The target is a HAD family hydrolase from Rhodobacterales.

Target sequence: MIKKPKLVIMDLDGTLVDSQEFIISATTVAFRDEGLKVPKRENILSIIGLSLTEAFRVLNKDLNEKQIKKLISAFKNCYNTFNQEQLISPLYENAKNFLENLKRNEEIILAIATGKGLKGLLQILKAHNLESFFSKLQTSDFYPSKPDPTMLVSLMKTLKIKTEDAVMVGDTDFDISMAHRAGIKSIGVLWGYHSISRIKLMKPTAIVENFADLEQKINELFRG

Starting binder sequence: MRDKLEEFLEENVDDPLIYYILEIKIDQAADEIEDPEENSEEEYQETIQEAFKIAFKILVEDLSEEEEEEAEEKLEALFEKLLKYLQ

Here is the predicted structure of the unmutated complex.
């Protein structure tokens, strides 16, 4: 039987790892260090998934370019000043079991498409012993911010995967919009940062409530 | 050629940050080739060499001054190995 590989592309923050405490802490430190009013927790959570530039613009409309650059620098300096417990976001429950189950399927290629920078991504993968699970990593350091589809299009070209054989999995409307623009299937997960109503508005191919449902849906979408 | 480059990286690059920056820049450079089916090996080789040089600059810019000198020596040795491998 000839195997035809299927590409499962995972978002990281809000899908595999719960990064809210790092992002809240680093954003709080950055605004404090610049003498600016610290945004409320719920406002910080609402911008997860955007580039830092876009996130800070949403958090404070009065910021000029110079202030945004200083906030970005201060936020990134948290990688130098935070200890390991502050830097390492935990996996969601059952995320590792899900990845182990998918990895056993030789027809599935796993990849990451994240707004997180490459250095932070590699730290998370190492901390959770996930380094060998993913064939490709697409990060915000090298690609336009979500929902621009370039990181997905590049990934499919590199792996020689047709759009019908790929799915993007994410917790934000940014992820679903990006998948739509790339012409691939999308699965919205409900345990992350965006509400069910925001996800439904984007009309994903499927919505799932836990990792067991996610695994089942992926298998169903690739049944040919 | 892509498979040869992945084999080269796997055999010669231990540092994951270096590995993935090189891989990403090589992938991006390959994406910019207008007609990949008509690429000569020479055009692809030149594209890969340029991608490596760009990745080198990015890696050096992100390091502290103390880390920079060690990284430069390591990356220069890796680049020399790449050039021999592509011949």

All structures and binding outcomes here come from computation, and none has been measured.

## Step 1: positions 21 and 28

Is a binder with asparagine in place of Ile21 and threonine in place of Gln28 stronger, weaker or unchanged? It is predicted to be weaker, and the starting design remains the baseline.

In the binder's second helix, Ile21 packs against the target's Leu118 and Phe142, while Gln28 hydrogen-bonds to the Phe142 backbone and rests on Tyr143. The variant has no reliable pose, though a polar asparagine may suit that greasy patch poorly.

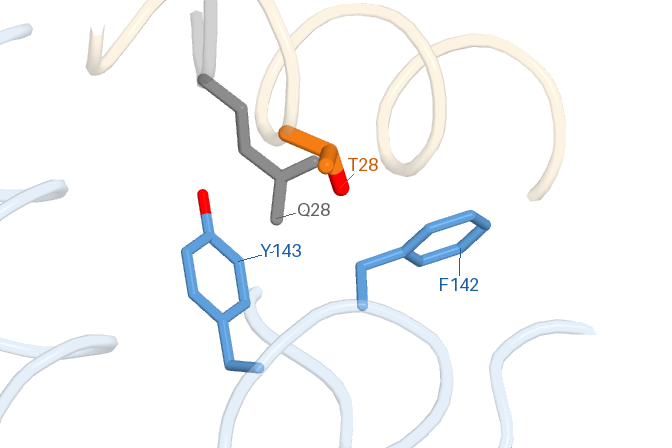
Threonine in place of Gln28, overlaid on the earlier pose near Phe142 and Tyr143, with the old side chain gray, the new one orange and target residues blue. Each close-up shows one of several predicted models, with close polar atoms joined by dashes; the discussion ignores those that don't recur across predictions.

## Step 2: positions 17, 23 and 58

With valine in place of Leu17, leucine in place of Glu23 and leucine in place of Ile58, should we expect improvement? No, expect a decline.

The baseline's Leu17 packs on the target's Leu118 and Leu122, Glu23 forms a salt bridge with Lys136, and Ile58 meets Phe142. The variant cannot be placed confidently. Shortening residue 17 or removing the charge at 23 could be responsible.

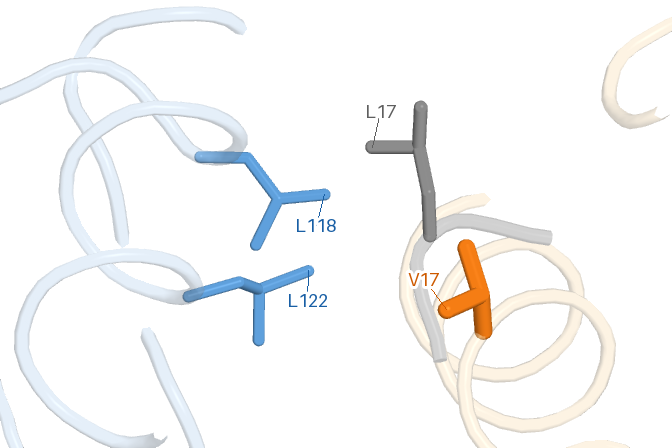
Valine in place of Leu17, overlaid on the earlier pose beside the target's Leu118 and Leu122.

## Step 3: positions 2 and 31

Would histidine in place of Arg2 and valine in place of Asp31 let the binder outcompete the baseline? Yes, by a large predicted margin, and this becomes the baseline.

Residue 2 only grazes the target's Thr158 either way. Val31 gives up aspartate's hydrogen bond to the target's Ser154 but packs on both Ser154 and Lys157. Nonpolar contact here may avoid the cost of stripping water from a charge, although the two replacements are not tested separately.

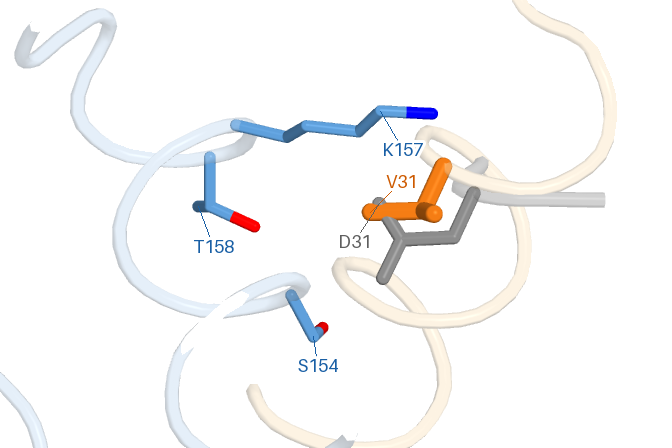
Valine in place of Asp31, with the target's Ser154, Lys157 and Thr158.

## Step 4: positions 25 and 58

Is alanine in place of Lys25, with valine in place of Ile58, a downgrade? No, it is a predicted upgrade, and both carry forward.

Ala25 largely gives up lysine's contact with the target's Phe142. In the third helix, Ile58 only brushes the target's Lys119 in the baseline, whereas Val58 packs on Asp141 and Phe142. The binder's Ile54 also reaches Phe142, and Ile24 reaches Leu118. Smaller side chains may let both helices settle around the ring.

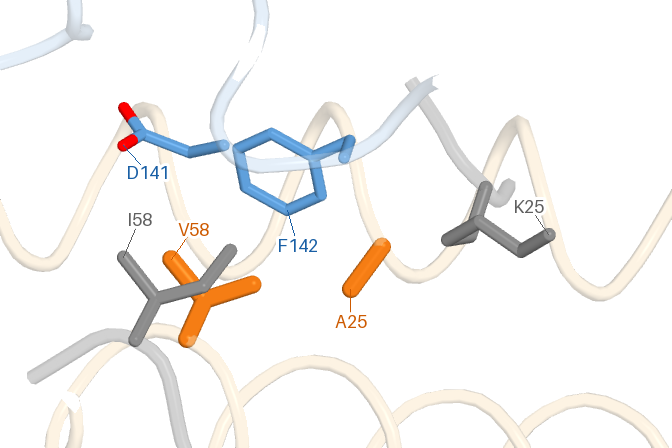
Valine in place of Ile58 and alanine in place of Lys25 near the target's Asp141 and Phe142, with the old binder overlaid on the new pose.

## Step 5: positions 21, 27 and 28

Are alanine in place of Ile21, asparagine in place of Asp27 and lysine in place of Gln28 likely to hurt the interaction? No, they are predicted to help, and all three join the baseline.

Ala21 loses most of isoleucine's packing on the target's Phe142. Asn27 keeps Thr158 but drops the salt bridge to Lys136, and Lys28 keeps Tyr143 but drops the backbone hydrogen bond. The binder's Glu6 regains a bridge to Lys136 lost in step 4. These contacts, mostly losses, do not explain the gain.

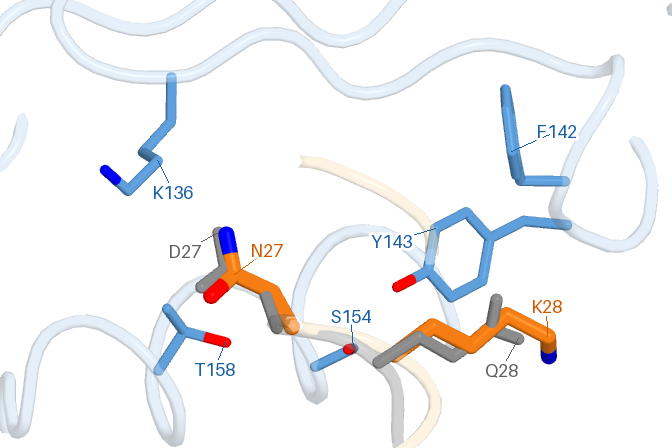
Lysine in place of Gln28 and asparagine in place of Asp27, with the target's Lys136, Phe142, Tyr143, Ser154 and Thr158.

## Step 6: positions 14 and 20

Does leucine in place of Asp14, with glutamine in place of Tyr20, favor or disfavor binding? Neither, by prediction, so the baseline stays.

Loop residue 14 has no lasting target contact in either form. Tyr20 packs on the target's Leu118, Leu122 and Leu137, and glutamine keeps the first two, suggesting the ring is dispensable.

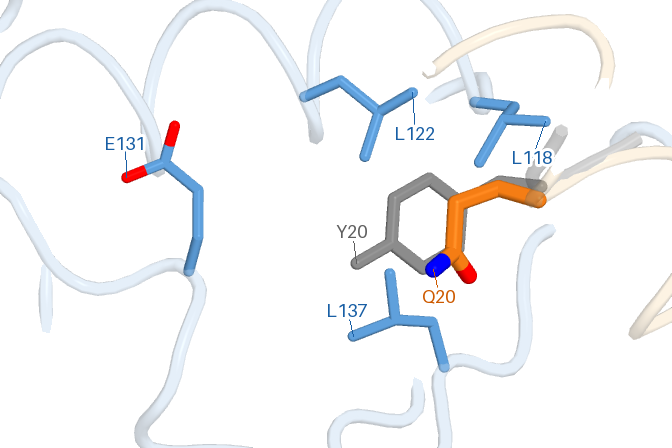
Glutamine in place of Tyr20, with the target's Leu118, Leu122, Glu131 and Leu137.

## Step 7: positions 20 and 23

How should we class leucine in place of Tyr20 with valine in place of Glu23? As strongly affinity-reducing, according to the model.

No dependable pose emerges. Valine cannot reproduce Glu23's salt bridge to the target's Lys136, a plausible cause that echoes step 2, but leucine may also fit the target's leucine patch poorly.

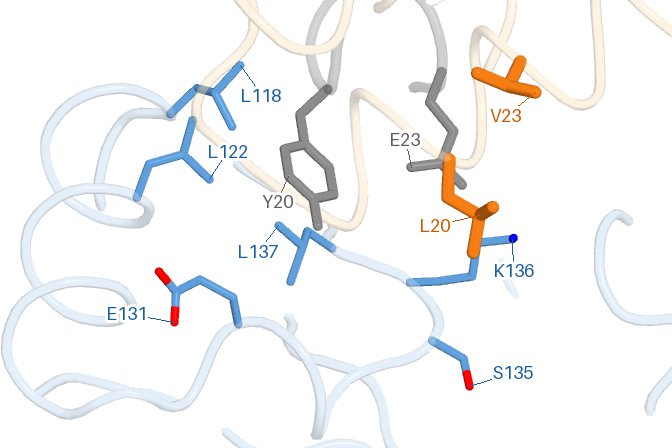
Leucine in place of Tyr20 and valine in place of Glu23, overlaid on the earlier pose near the target's Leu118, Leu122, Lys136 and Leu137.

## Step 8: positions 17 and 24

Should isoleucine in place of Leu17 and tryptophan in place of Ile24 improve the binder? No, expect a steep decline.

Ile17 keeps the target's Leu118 and Lys119 but loses Leu122. Trp24 keeps Phe142 and trades Leu137 for packing and a hydrogen bond with Tyr143. The pose shifts, pulling the binder's Tyr20 off Leu122 and Lys28 off Tyr143. The bulky ring may be displacing the helix.

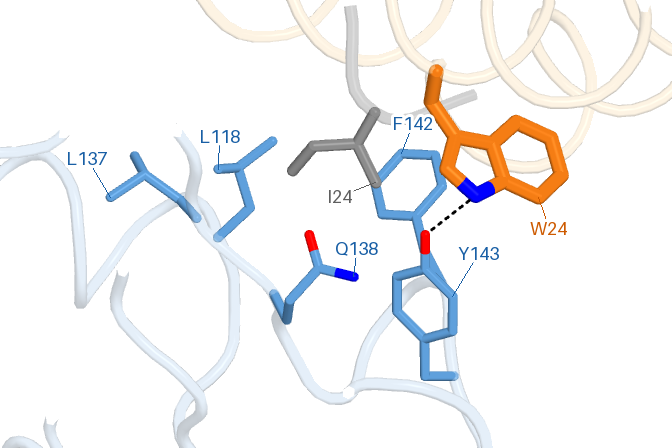
Tryptophan in place of Ile24, with the target's Leu118, Leu137, Gln138, Phe142 and Tyr143.

## Step 9: positions 23 and 54

Would a variant with aspartate in place of Glu23 and lysine in place of Ile54 outcompete the baseline? Probably not, as they are predicted to be evenly matched, and the baseline stays.

The shorter acid still pairs with the target's Lys136. Lys54 mostly loses isoleucine's contact with Phe142, but the binder's Ala25 now packs there, perhaps compensating.

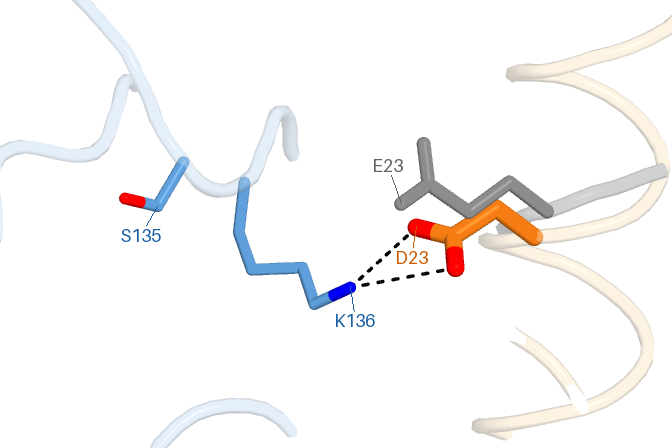
Aspartate in place of Glu23, with the target's Ser135 and Lys136.

## Step 10: positions 6 and 20

Is aspartate in place of Glu6, with glutamine in place of Tyr20, a downgrade? No, it is a predicted lateral move and is not kept.

Asp6, in the first helix, loses the salt bridge to the target's Lys136, so that bridge appears optional. Gln20 retains all three of tyrosine's leucine contacts.

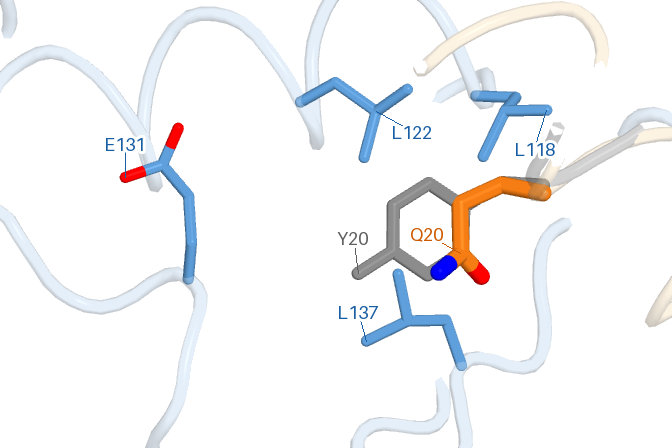
Glutamine in place of Tyr20 beside the target's Leu118, Leu122, Glu131 and Leu137.

## Step 11: positions 20 and 23

Is glutamine in place of Tyr20, with aspartate in place of Glu23, likely to hurt? No, the predicted interaction stays about the same, and the baseline holds.

Gln20 covers the target's three leucines and Asp23 bridges to Lys136. Unlike in step 7, both positions visibly keep their roles.

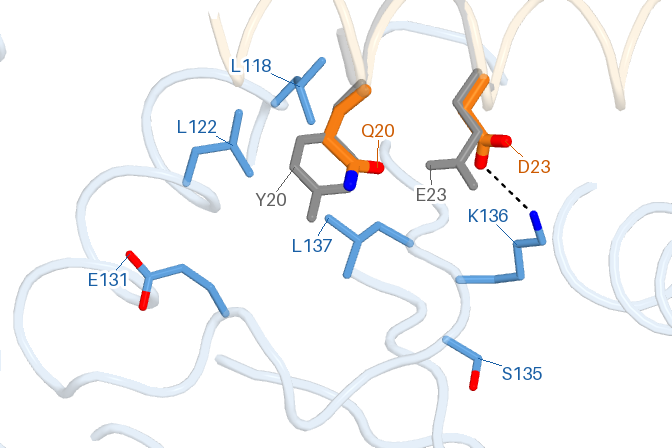
Glutamine in place of Tyr20 and aspartate in place of Glu23, near the target's Leu118, Leu122, Lys136 and Leu137.

## Step 12: positions 20 and 74

Do glutamine in place of Tyr20 and phenylalanine in place of Lys74 favor or disfavor binding? They are predicted to do neither, leaving the baseline as it is.

Gln20 again preserves the packing on the target's leucines. Residue 74, in the fourth helix, has no stable target contact before or after.

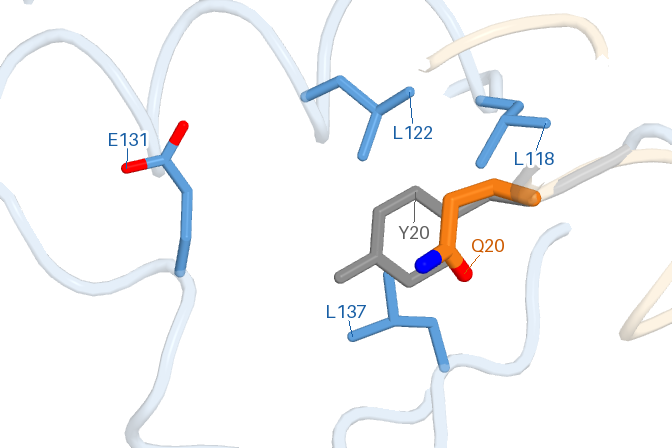
Glutamine in place of Tyr20, shown with the target's Leu118, Leu122, Glu131 and Leu137.

## Step 13: positions 28 and 62

Is proline in place of Lys28, with glutamine in place of Asp62, affinity-enhancing, affinity-reducing or neutral? The prediction is a large reduction.

Pro28 only skims the target's Tyr143, where lysine packs, and proline's missing backbone NH may disrupt the helix. In a loop, Gln62 exchanges aspartate's salt bridge with the target's Lys76 for hydrogen bonds to Asp141 and the Lys119 backbone. Either replacement could contribute.

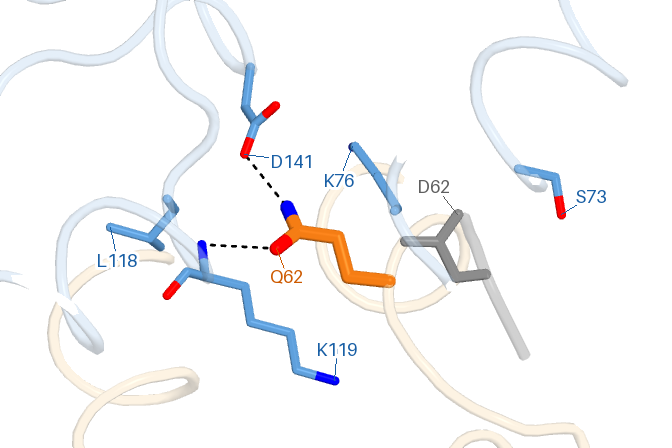
Glutamine in place of Asp62, with the target's Ser73, Lys76, Leu118, Lys119 and Asp141.

## Step 14: positions 17 and 27

With aspartate in place of Leu17 and isoleucine in place of Asn27, should we expect improvement? No, expect a sharp decline.

Ile27 adds the target's Lys136 and Ser154 to its Thr158 contact. Asp17, however, loses leucine's packing and only brushes Leu118, Leu122 and Lys126. A charge facing those leucines seems the likelier cause.

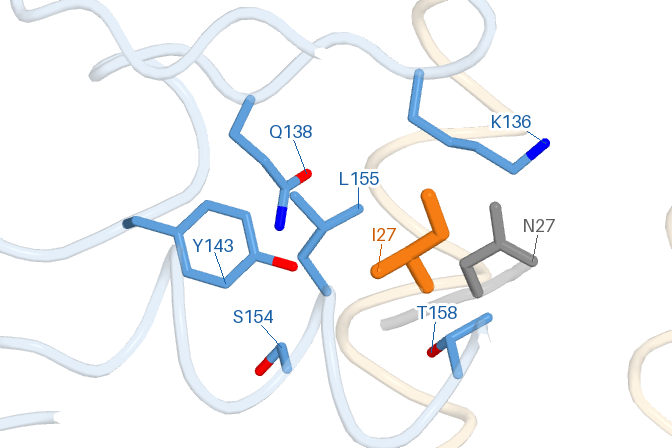
Isoleucine in place of Asn27, with the target's Lys136, Gln138, Tyr143, Ser154, Leu155 and Thr158.

## Step 15: positions 6, 28 and 79

Would aspartate in place of Glu6, proline in place of Lys28 and tyrosine in place of Phe79 beat the baseline? No, the variant is predicted to lose heavily.

Its pose is too uncertain to read. Asp6 is tolerated in step 10 and Phe79 has no regular target contact, so suspicion falls on proline at the residue facing the target's Tyr143, though an effect of Tyr79 on folding remains possible.

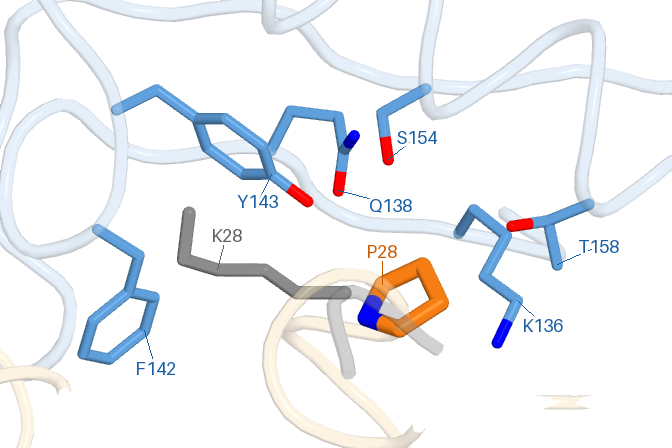
Proline in place of Lys28, with the target's Lys136, Gln138, Phe142, Tyr143, Ser154 and Thr158.

## Step 16: positions 21 and 28

Is leucine in place of Ala21, with methionine in place of Lys28, a downgrade? Yes, a large predicted one.

Leu21 packs on the target's Leu118 and Phe142, which alanine only grazes, and Met28 adds Phe142 to the Tyr143 contact. The added packing leaves the decline unexplained.

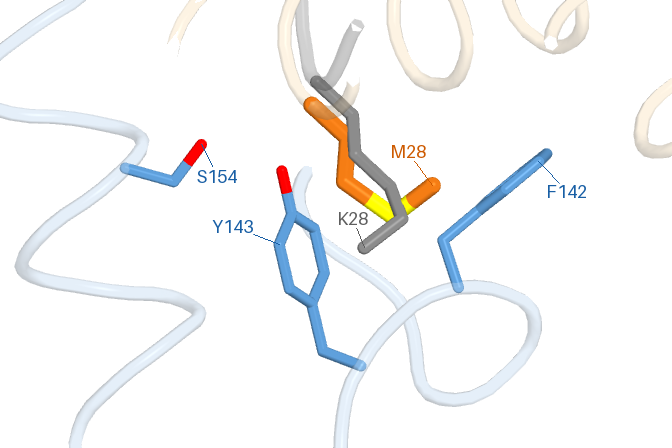
Methionine in place of Lys28, with the target's Phe142, Tyr143 and Ser154.

## What the target wants

The best design combines the replacements from steps 3, 4 and 5. It has a confidently modelled interface and is predicted to bind far better than the start.

Final binder sequence: MHDKLEEFLEENVDDPLIYYALEIAINKAAVEIEDPEENSEEEYQETIQEAFKIAFKVLVEDLSEEEEEEAEEKLEALFEKLLKYLQ

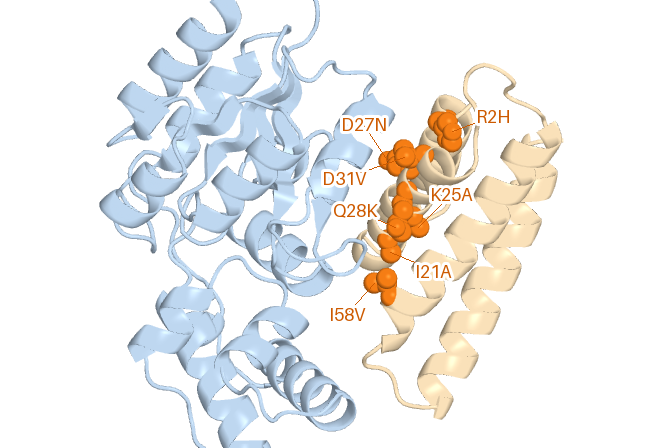
The final complex, with the target pale blue, the binder pale orange and side chains that differ from the start as orange spheres.

The predictions favor an intact second helix lying across the target's Leu118, Leu122, Leu137, Phe142 and Tyr143. On the binder, they favor leucine at 17, tyrosine or glutamine at 20, and isoleucine at 24, with glutamate or aspartate at 23 facing the target's Lys136. Small residues at binder positions 21, 25 and 58 suit the surroundings of Phe142, while Asn27, Lys28 and Val31 meet the target's Thr158, Tyr143 and Lys157 respectively. The binder's Glu61 and Asp62 pair with the target's Lys76, whereas the bridge from Glu6 looks optional.

The predictions disfavor variants with proline at 28, tryptophan at 24, a nonpolar residue at 23, valine, isoleucine or aspartate at 17, or leucine at 21 paired with methionine at 28. Because replacements always come in groups, these preferences for individual positions remain inferences.